Biochemist: The target is dTDP-4-dehydrorhamnose 3,5-epimerase from Bacteria candidate phyla.

Target sequence: MEKKTFHYTATPLAIPDVVMLTPRIWPDDRGFFMENYTKKEFEELGLGVEFVQDNTVRSTKGILRGMHATKSPHTQVKLVRCLEGEIFDVAVDARKNSPTYGQWVGAHLTAEGMEMLYVPAGFLHGYQVLSDKSLVHYKQSDYYFPDLDLGMRYDDPLVGIDWPLKEAIVNERDKTWPDFGAIDYGF

Starting minibinder: MPKRRKLSPAQRLRRFLRRLLNILIRLLIYFRKKSDDGPKKTEKIIIFLIRIVRKAKREVEKIEEQ

Computed backbone of the complex, before any changes:
């Protein structure tokens, strides 16, 4: 069920723990203003978390990054948006006792709409770039801990993510993740 | 307080398909773990069923959005 604050509309996806946020945008003759992240309003939406690190990622068409998570005790919530271009952003439920374990949801995030995707702890996350250029920004709720890095093959047929571009450009690390469920993720 | 709201027929079908998908996923993980030369035909059949159920669930979700 959709919820609103003054600056955000929160729309749960088919796995309702994953939430799309559509911001209010204030246009004028010079351009526009929007609030990227307003802690009080995220708390009102029930999405309150301490974000501690922001990242910027530039990529080109077909680049696919994922699927990633961080193991307890340093699990991460992510808030993902596309500042330039368009991405297909995906979350896979890796919580072992979840009724949606191994299922996924995705959303198109565009610079035009400034949509954000709230990806809770316990989900594997990744995206594919659909535009010629992209600039992705995301917030995360804990720092990078390489010994706790988790992943899943982006193309595991068990999960069956419907990536919009059949040709994926993936780095060496992301090619080598195990199939979904090969390990207990600890969620 | 009143009883929980009854689900619509489309909501009941979506809930059923979600549960079926969860069962199939767990079954596939089970067969993968037995997997030395495991039943590759069985894995392929389960993957095919997963694809069918996922597609059906997406169609029901479209109906609910109208």
């Amino acid at each position: 069920m959709e919820k609103k604050t003054f600056h955000y509309t929160a729309t749960p996806l088919a796995i309702p723990d994953v939430v799309m946020l559509t911001p209010r945008i204030w246009p004028d003759d010079r351009g526009f203003f929007m609030e990227n992240y307003t802690k009080k309003e995220f708390e009102e939406l029930g999405l309150g978390v301490e974000f501690v690190q922001d990242n910027t990622v530039r990529s080109t068409k077909g680049i696919l990054r994922g699927m990633h998570a961080t193991k307890s005790p340093h699990t991460q919530v992510k808030l993902v948006r596309c500042l330039e271009g368009e991405i297909f952003d995906v979350a896979v439920d890796a919580r072992k006792n979840s009724p949606t374990y191994g299922q996924w949801v995705g959303a198109h995030l565009t610079a035009e709409g400034m949509e954000m995707l709230y990806v809770p702890a316990g989900f594997l996350h990744g995206y594919q770039v659909l535009s010629d250029k992209s600039l992705v920004h995301y917030k995360q709720s804990d720092y990078y801990f390489p010994d706790l890095d988790l992943g899943m093959r982006y193309d595991d047929p068990l999960v069956g993510i419907d990536w919009p571009l059949k040709e994926a450009i993936v780095n060496e690390r992301d090619k080598t993740w195990p199939d979904f469920g090969a390990i207990d993720y600890g969620f | 307080m009143p009883k929980r709201r009854k689900l619509s027929p489309a909501q009941r079908l979506r809930r059923f398909l979600r549960r079926l998908l969860n069962i199939l996923i767990r079954l596939l993980i089970y067969f993968r773990k037995k997997s030395d030369d495991g039943p590759k035909k069985t894995e392929k059949i389960i993957i095919f069923l997963i694809r069918i159920v996922r597609k059906a669930k997406r169609e029901v979700e479209k109906i609910e959005e109208q």

The structures and binding effects here are all model predictions, so experiments might show something different.

What happens in the first trial, with binder swaps Arg14 to Gln, Phe31 to Tyr and Arg58 to Lys?

Structural biologist: Predicted binding is improved, and this becomes the reference, the design that further swaps build on. On helix 2, Lys58 forms a salt bridge with target Asp162, where arginine had no lasting contact. That charge pair plausibly explains the gain, since positions 14 and 31 stay off the interface, but the swaps aren't tested separately.

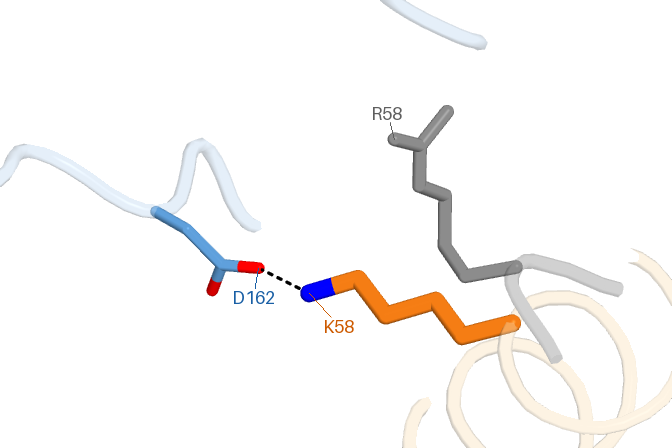
Arg58 to Lys near target Asp162, with the old side chain gray, the new one orange and the target blue. The close-ups each come from a single predicted structure, whose polar contacts are dashed; the description keeps to bonds found in a majority of the models.

Biochemist: What about Ile29 to Leu with Arg54 to Lys?

Structural biologist: Predicted binding is greatly reduced, so the reference stays. There, Ile29 on helix 1 rests against target Tyr101, Leu158 and Phe180, while Arg54 on helix 2 hydrogen-bonds to the target backbone at Leu158 and Val159. The variant can't be placed reliably, so contacts don't explain why such conservative swaps cost so much.

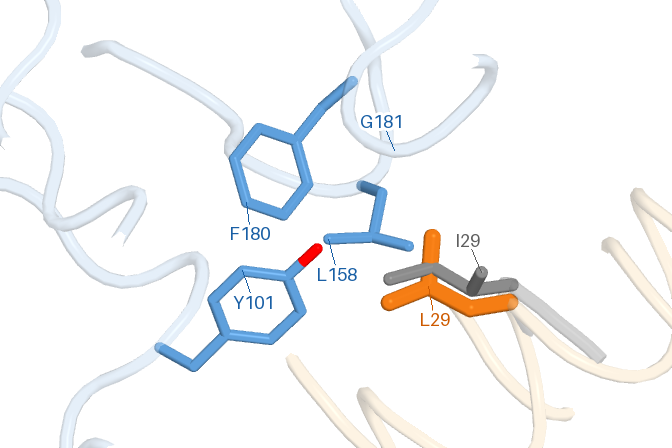
Ile29 to Leu beside target Tyr101, Leu158 and Phe180.

Biochemist: And Arg32 to Lys with Arg54 to Trp?

Structural biologist: The pair is predicted to be strongly deleterious, with no dependable binding mode. Arg32, on helix 1, forms salt bridges with target Asp156 and Asp179. Lysine keeps the charge but may span those acids less well, and tryptophan may disrupt the backbone bonds at position 54. Either could be responsible.

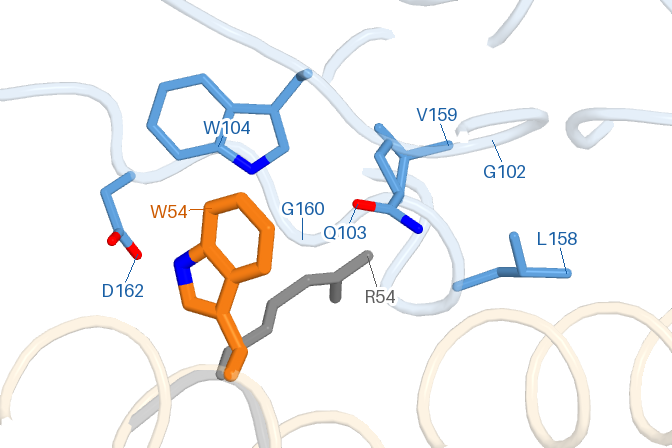
Arg54 to Trp, overlaid on the earlier pose, near target Trp104, Leu158 and Val159.

Biochemist: How do Leu28 to Gly and Ile29 to Leu fare?

Structural biologist: This design is predicted to bind more tightly and becomes the reference. Leu29 keeps isoleucine's hydrophobic partners, while Gly28 only grazes target Leu158, which Leu28 leaned on. Binder Ile25 trades target Leu158 for Gln103, binder Ile47 picks up that leucine, and Arg32 gains a hydrogen bond to the backbone of target Phe180. Removing bulk may let the helices settle differently.

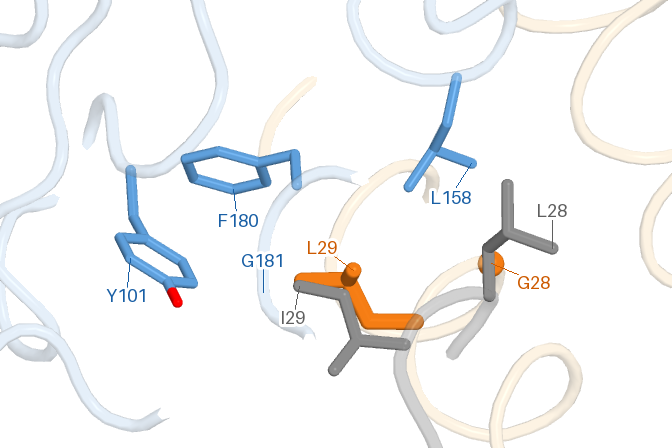
Ile29 to Leu and Leu28 to Gly beside target Tyr101, Leu158 and Phe180.

Biochemist: What comes of Ile50 to Leu, Arg54 to Tyr and Lys58 to His?

Structural biologist: Predicted binding is essentially unchanged, and the reference stands. Leu50 meets target Leu158 as isoleucine did. Position 54 exchanges a backbone hydrogen bond with target Val159 for packing against target Trp104, and His58 loses the Asp162 salt bridge. The aromatic contact may offset the lost polar ones.

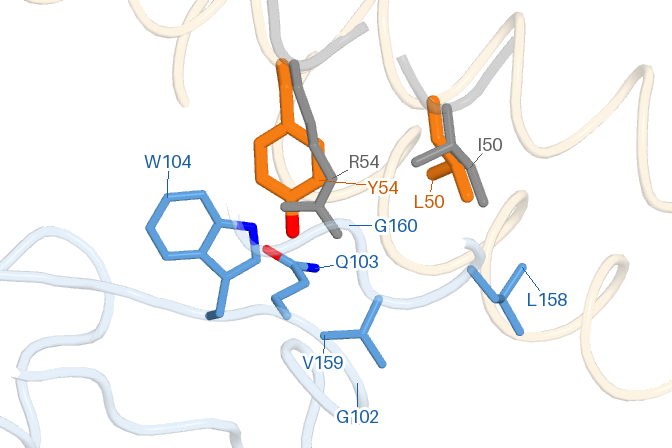
Arg54 to Tyr and Ile50 to Leu near target Trp104, Leu158 and Val159.

Biochemist: And Leu21 to Lys, Asn22 to Ser and Arg32 to Ala?

Structural biologist: These are predicted to destabilize the complex severely, leaving its arrangement uncertain. In the reference, Leu21 and Asn22 on helix 1 lie against target Gln103 and Pro99, respectively. Alanine cannot supply Arg32's salt bridges, a likely cost, although the other swaps may contribute.

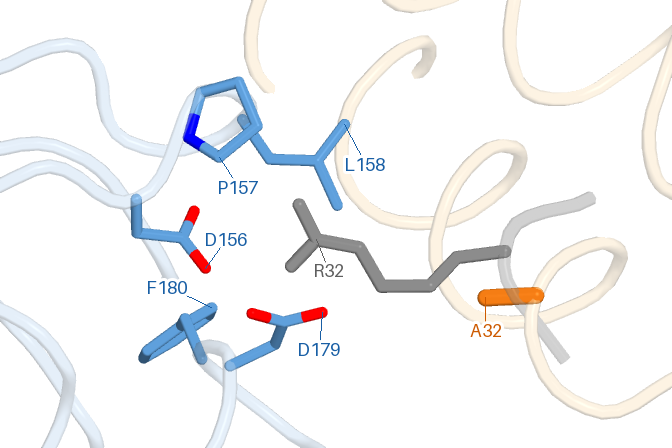
Arg32 to Ala near target Asp156, Asp179 and Phe180.

Biochemist: What do Ala10 to Leu and Phe48 to Glu do?

Structural biologist: They are predicted to be neutral and aren't kept. Neither position engages the target before or after. Elsewhere, binder Ile25 regains target Leu158, while binder Arg18 and Ile50 lose their packing against target Thr100 and Leu158, with little apparent net effect.

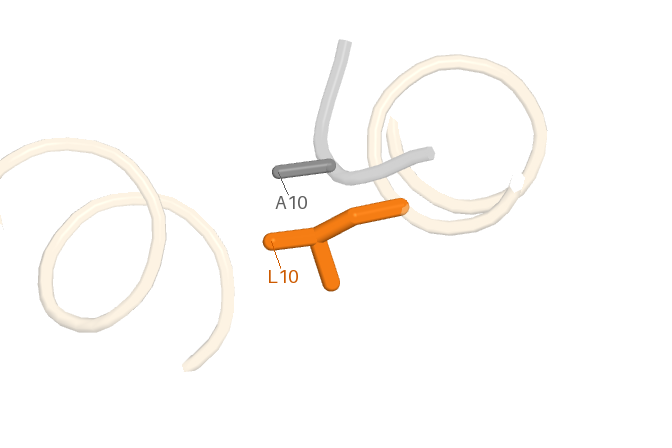
Ala10 to Leu, with no target residue close enough to draw.

Biochemist: How about Arg26 to Ser and Lys33 to Thr, both on helix 1?

Structural biologist: The variant is predicted to bind more weakly. In the reference, Arg26 hydrogen-bonds to the backbone of target Lys96 and Ser98 and lies against Tyr101. The much shorter serine loses all of this, and nearby packing on target Pro99, Thr100 and Gln103 loosens despite some new contacts. Lys33 only brushed target Gly181, so Arg26 seems the more important loss.

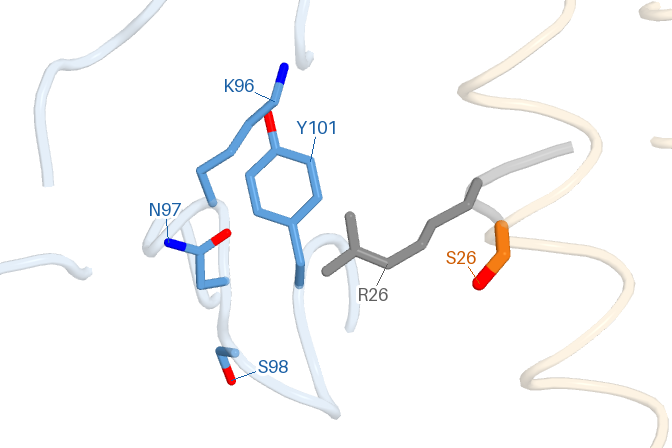
Arg26 to Ser near target Lys96, Ser98 and Tyr101.

Biochemist: What follows from Asn22 to Lys, Arg32 to Glu and Lys58 to Arg?

Structural biologist: Predicted binding is sharply reduced, and no trustworthy complex emerges. Glu32 would put a negative charge beside target Asp156 and Asp179, probably turning attraction into repulsion. The accompanying swaps also put contacts with target Pro99 and Asp162 at risk.

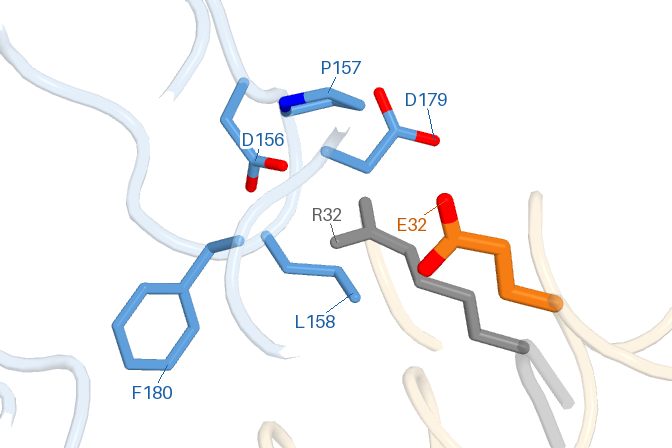
Arg32 to Glu beside target Asp156 and Asp179.

Biochemist: And the trial with Leu21 to Ile, Arg26 to Tyr and Arg32 to Val?

Structural biologist: It is predicted to bind far more weakly, with no clear placement. Both arginines donate hydrogen bonds to target loops, and neither tyrosine nor valine offers their charge or array of donors. Losing them together may unmoor helix 1, though Ile21's share is unknown.

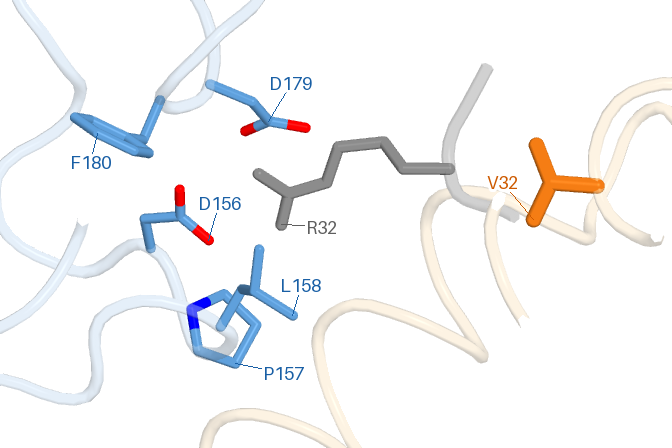
Arg32 to Val, overlaid on the earlier pose, near target Asp156, Leu158 and Asp179.

Biochemist: What about Thr42 to Leu, Arg54 to Lys and Glu65 to Ala?

Structural biologist: These helix 2 swaps are predicted to be beneficial, giving a new reference. Lys54 keeps the hydrogen bond to the backbone of target Val159, positions 42 and 65 stay clear of the target, and some packing by binder Arg18 and Ile50 disappears. The contacts don't explain the gain. Notably, Leu29 and Lys54 now coexist despite faring so poorly in the second trial, which suggests their effect depends on the surrounding sequence.

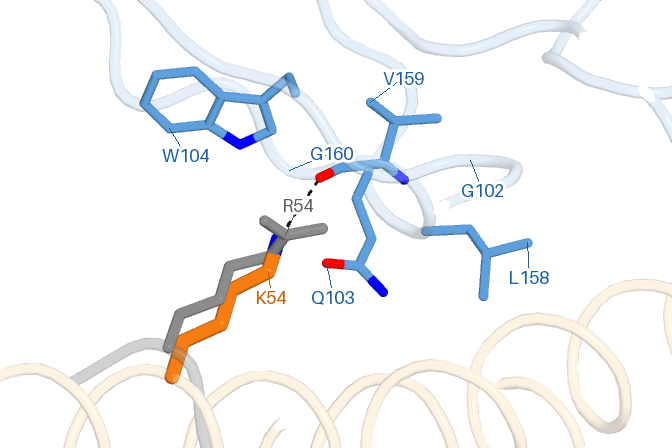
Arg54 to Lys near target Leu158, Val159 and Gly160.

Biochemist: How does Arg32 to Phe with Lys33 to Val compare?

Structural biologist: It is predicted to be highly deleterious, and the binder's position is unresolved. Phenylalanine might mimic Arg32's packing against target Leu158, but not its salt bridge to Asp156 or hydrogen bond to Phe180. That seems a larger loss than Lys33's glancing contact.

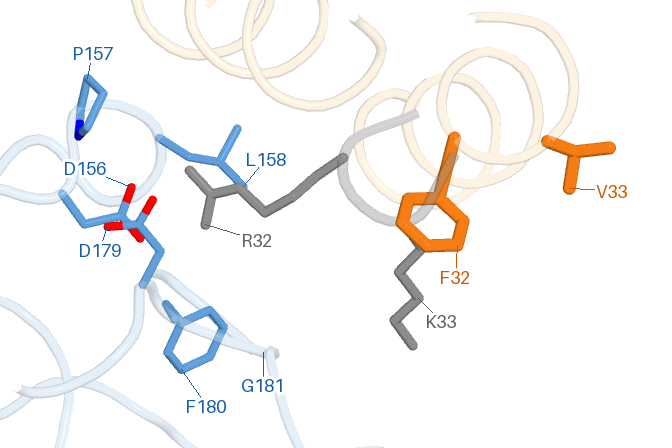
Arg32 to Phe and Lys33 to Val, overlaid on the earlier pose, near target Asp156, Asp179 and Gly181.

Biochemist: And Leu21 to Phe, Leu29 to Phe and Arg51 to Lys?

Structural biologist: Predicted binding is greatly reduced. Phe21 still meets target Gln103, Phe29 keeps leucine's partners and adds target Gly102, and Lys51 loses only a faint contact with target Pro157. However, binder Ile25 comes away from target Gly102 and Gln103, and binder Asn22 from Pro99. The larger rings may disturb helix 1's fit more than new hydrogen bonds from Asn22 and Lys54 can repay.

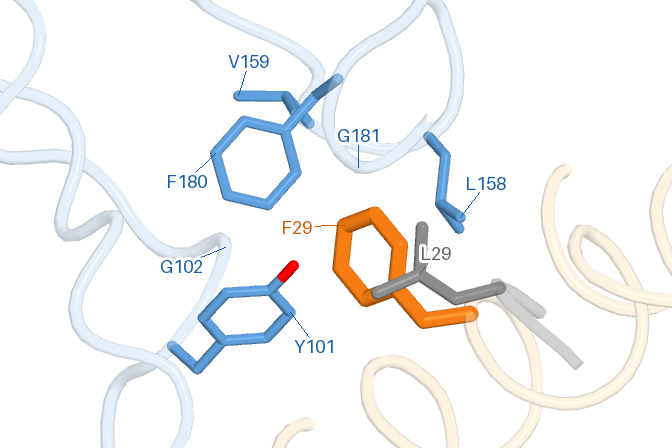
Leu29 to Phe among target Tyr101, Gly102, Leu158 and Phe180.

Biochemist: What happens with Pro39 to Gly and Ile50 to Ala?

Structural biologist: They are predicted to stabilize the complex, and both enter the reference. Position 39 on helix 2 has no target partner, and Ala50 gives up a marginal contact with target Leu158. Meanwhile Lys54 gains a hydrogen bond to that leucine's backbone, and binder Arg18 gains packing against target Thr100 and a backbone hydrogen bond with Gln103. Less bulk or altered flexibility may help the binder seat itself.

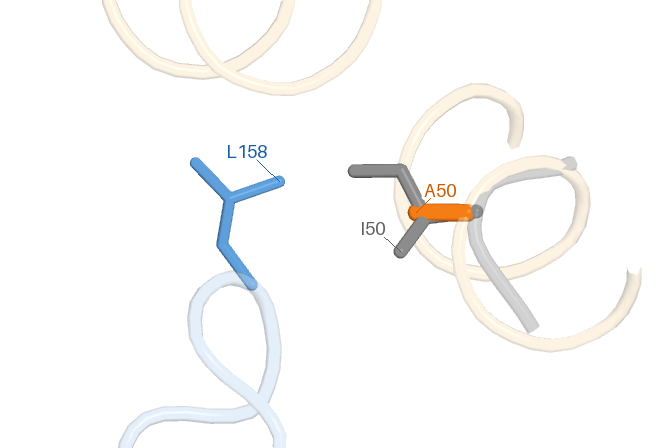
Ile50 to Ala beside target Leu158.

Biochemist: What of Pro2 to Thr and Asp36 to Gly?

Structural biologist: Predicted binding is about unchanged, so neither is kept. Both lie in binder loops and make no persistent target contact in either form.

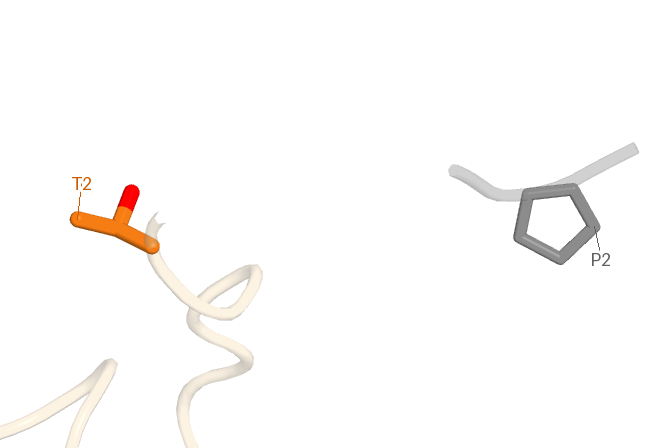
Pro2 to Thr, with the old binder overlaid on the new pose and no target residue nearby.

Biochemist: And Arg18 to Phe, Ile25 to Val and Leu29 to Lys?

Structural biologist: This variant is predicted to bind much more weakly. Lys29 hydrogen-bonds to target Tyr101 and touches Gly181 but abandons Leu158 and Phe180, hydrophobic residues that probably suit a charged side chain poorly. The smaller Val25 also loses target Gln103. Phe18 retains arginine's contacts and adds target Ala14, making it a less obvious cause.

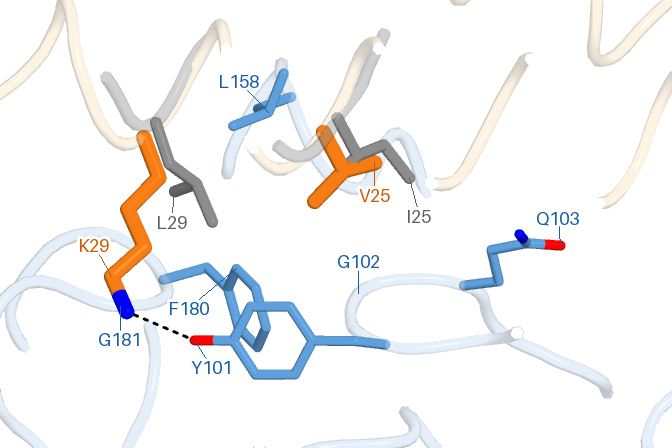
Leu29 to Lys and Ile25 to Val near target Tyr101, Gln103, Leu158 and Phe180.

Biochemist: How do Pro2 to Thr, Asp37 to Lys and Glu59 to Ala fare?

Structural biologist: Together they are predicted to be neutral, and the reference holds. The binder becomes more positive, but none of these positions engages the target, which may be why it matters little.

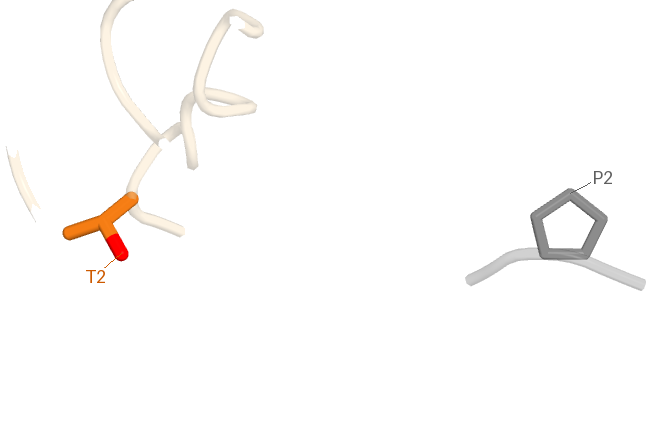
Pro2 to Thr, with the old binder superimposed on the new pose and no target residue in range.

Biochemist: What about Lys33 to Glu with Ile47 to Tyr?

Structural biologist: Predicted binding is reduced. Tyr47 sits against target Pro157 and Leu158 as isoleucine did, Glu33 loses a light touch on target Gly181, and binder Ile25 regains Leu158. These contacts offer no clear cause, though the ring's bulk or a negative charge near the target's acidic loop could matter.

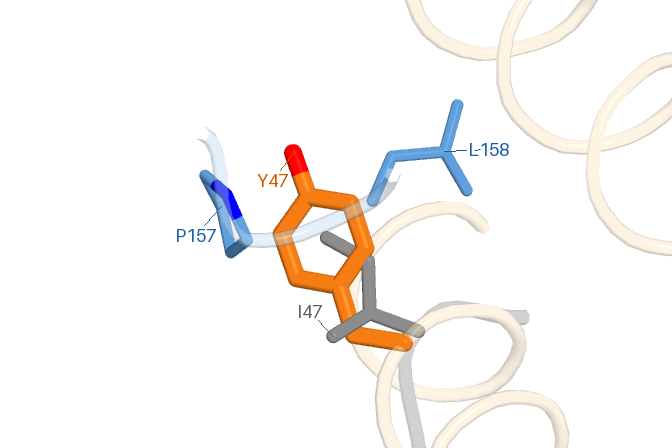
Ile47 to Tyr beside target Pro157 and Leu158.

Biochemist: Which design comes out best overall?

Structural biologist: The reference established by Pro39 to Gly and Ile50 to Ala, which is predicted to bind far more tightly than the start, with a confidently modelled interface. It also carries Gln14, Gly28, Leu29, Tyr31, Leu42, Lys54, Lys58 and Ala65.

Final sequence: MPKRRKLSPAQRLQRFLRRLLNILIRLGLYYRKKSDDGGKKLEKIIIFLARIVKKAKKEVEKIEAQ

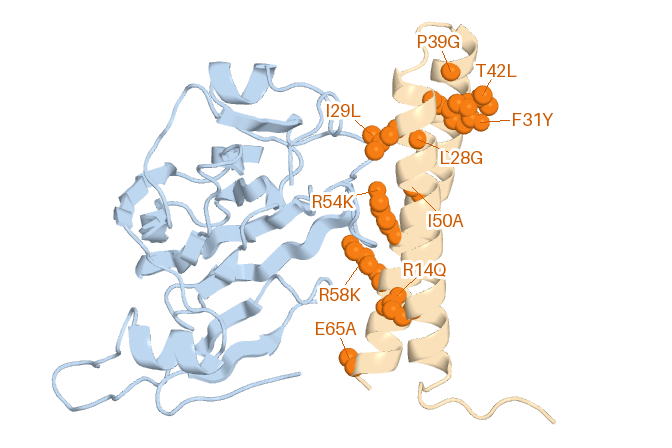
The final complex, with the target pale blue, the binder pale orange and side chains that differ from the start as orange spheres.

Biochemist: So what does this target want from a binder?

Structural biologist: The predictions favor a hydrophobic center ringed by positive side chains. Medium aliphatic residues form that center: Leu29 against target Tyr101, Leu158 and Phe180, Ile25 against Gly102 and Gln103, and Ile47 against Pro157 and Leu158. Binder Arg18, Leu21 and Asn22 extend the contact along target Pro99, Thr100 and Gln103.

Around it, they favor arginine at 32 for target Asp156 and Asp179, arginine at 26 for the backbone of Lys96 and Ser98, lysine or arginine at 54 for the backbone of Leu158 and Val159, and lysine at 58 for Asp162. Small residues at binder positions 28 and 50 accompany predicted gains.

Above all, they argue against replacing Arg32: every variant lacking it is predicted to bind far more weakly, even with lysine there. They also disfavor a charge or an aromatic ring at 29, and losing Arg26. Since the swaps always come in groups, each of these preferences is an inference that may shift with the surrounding sequence.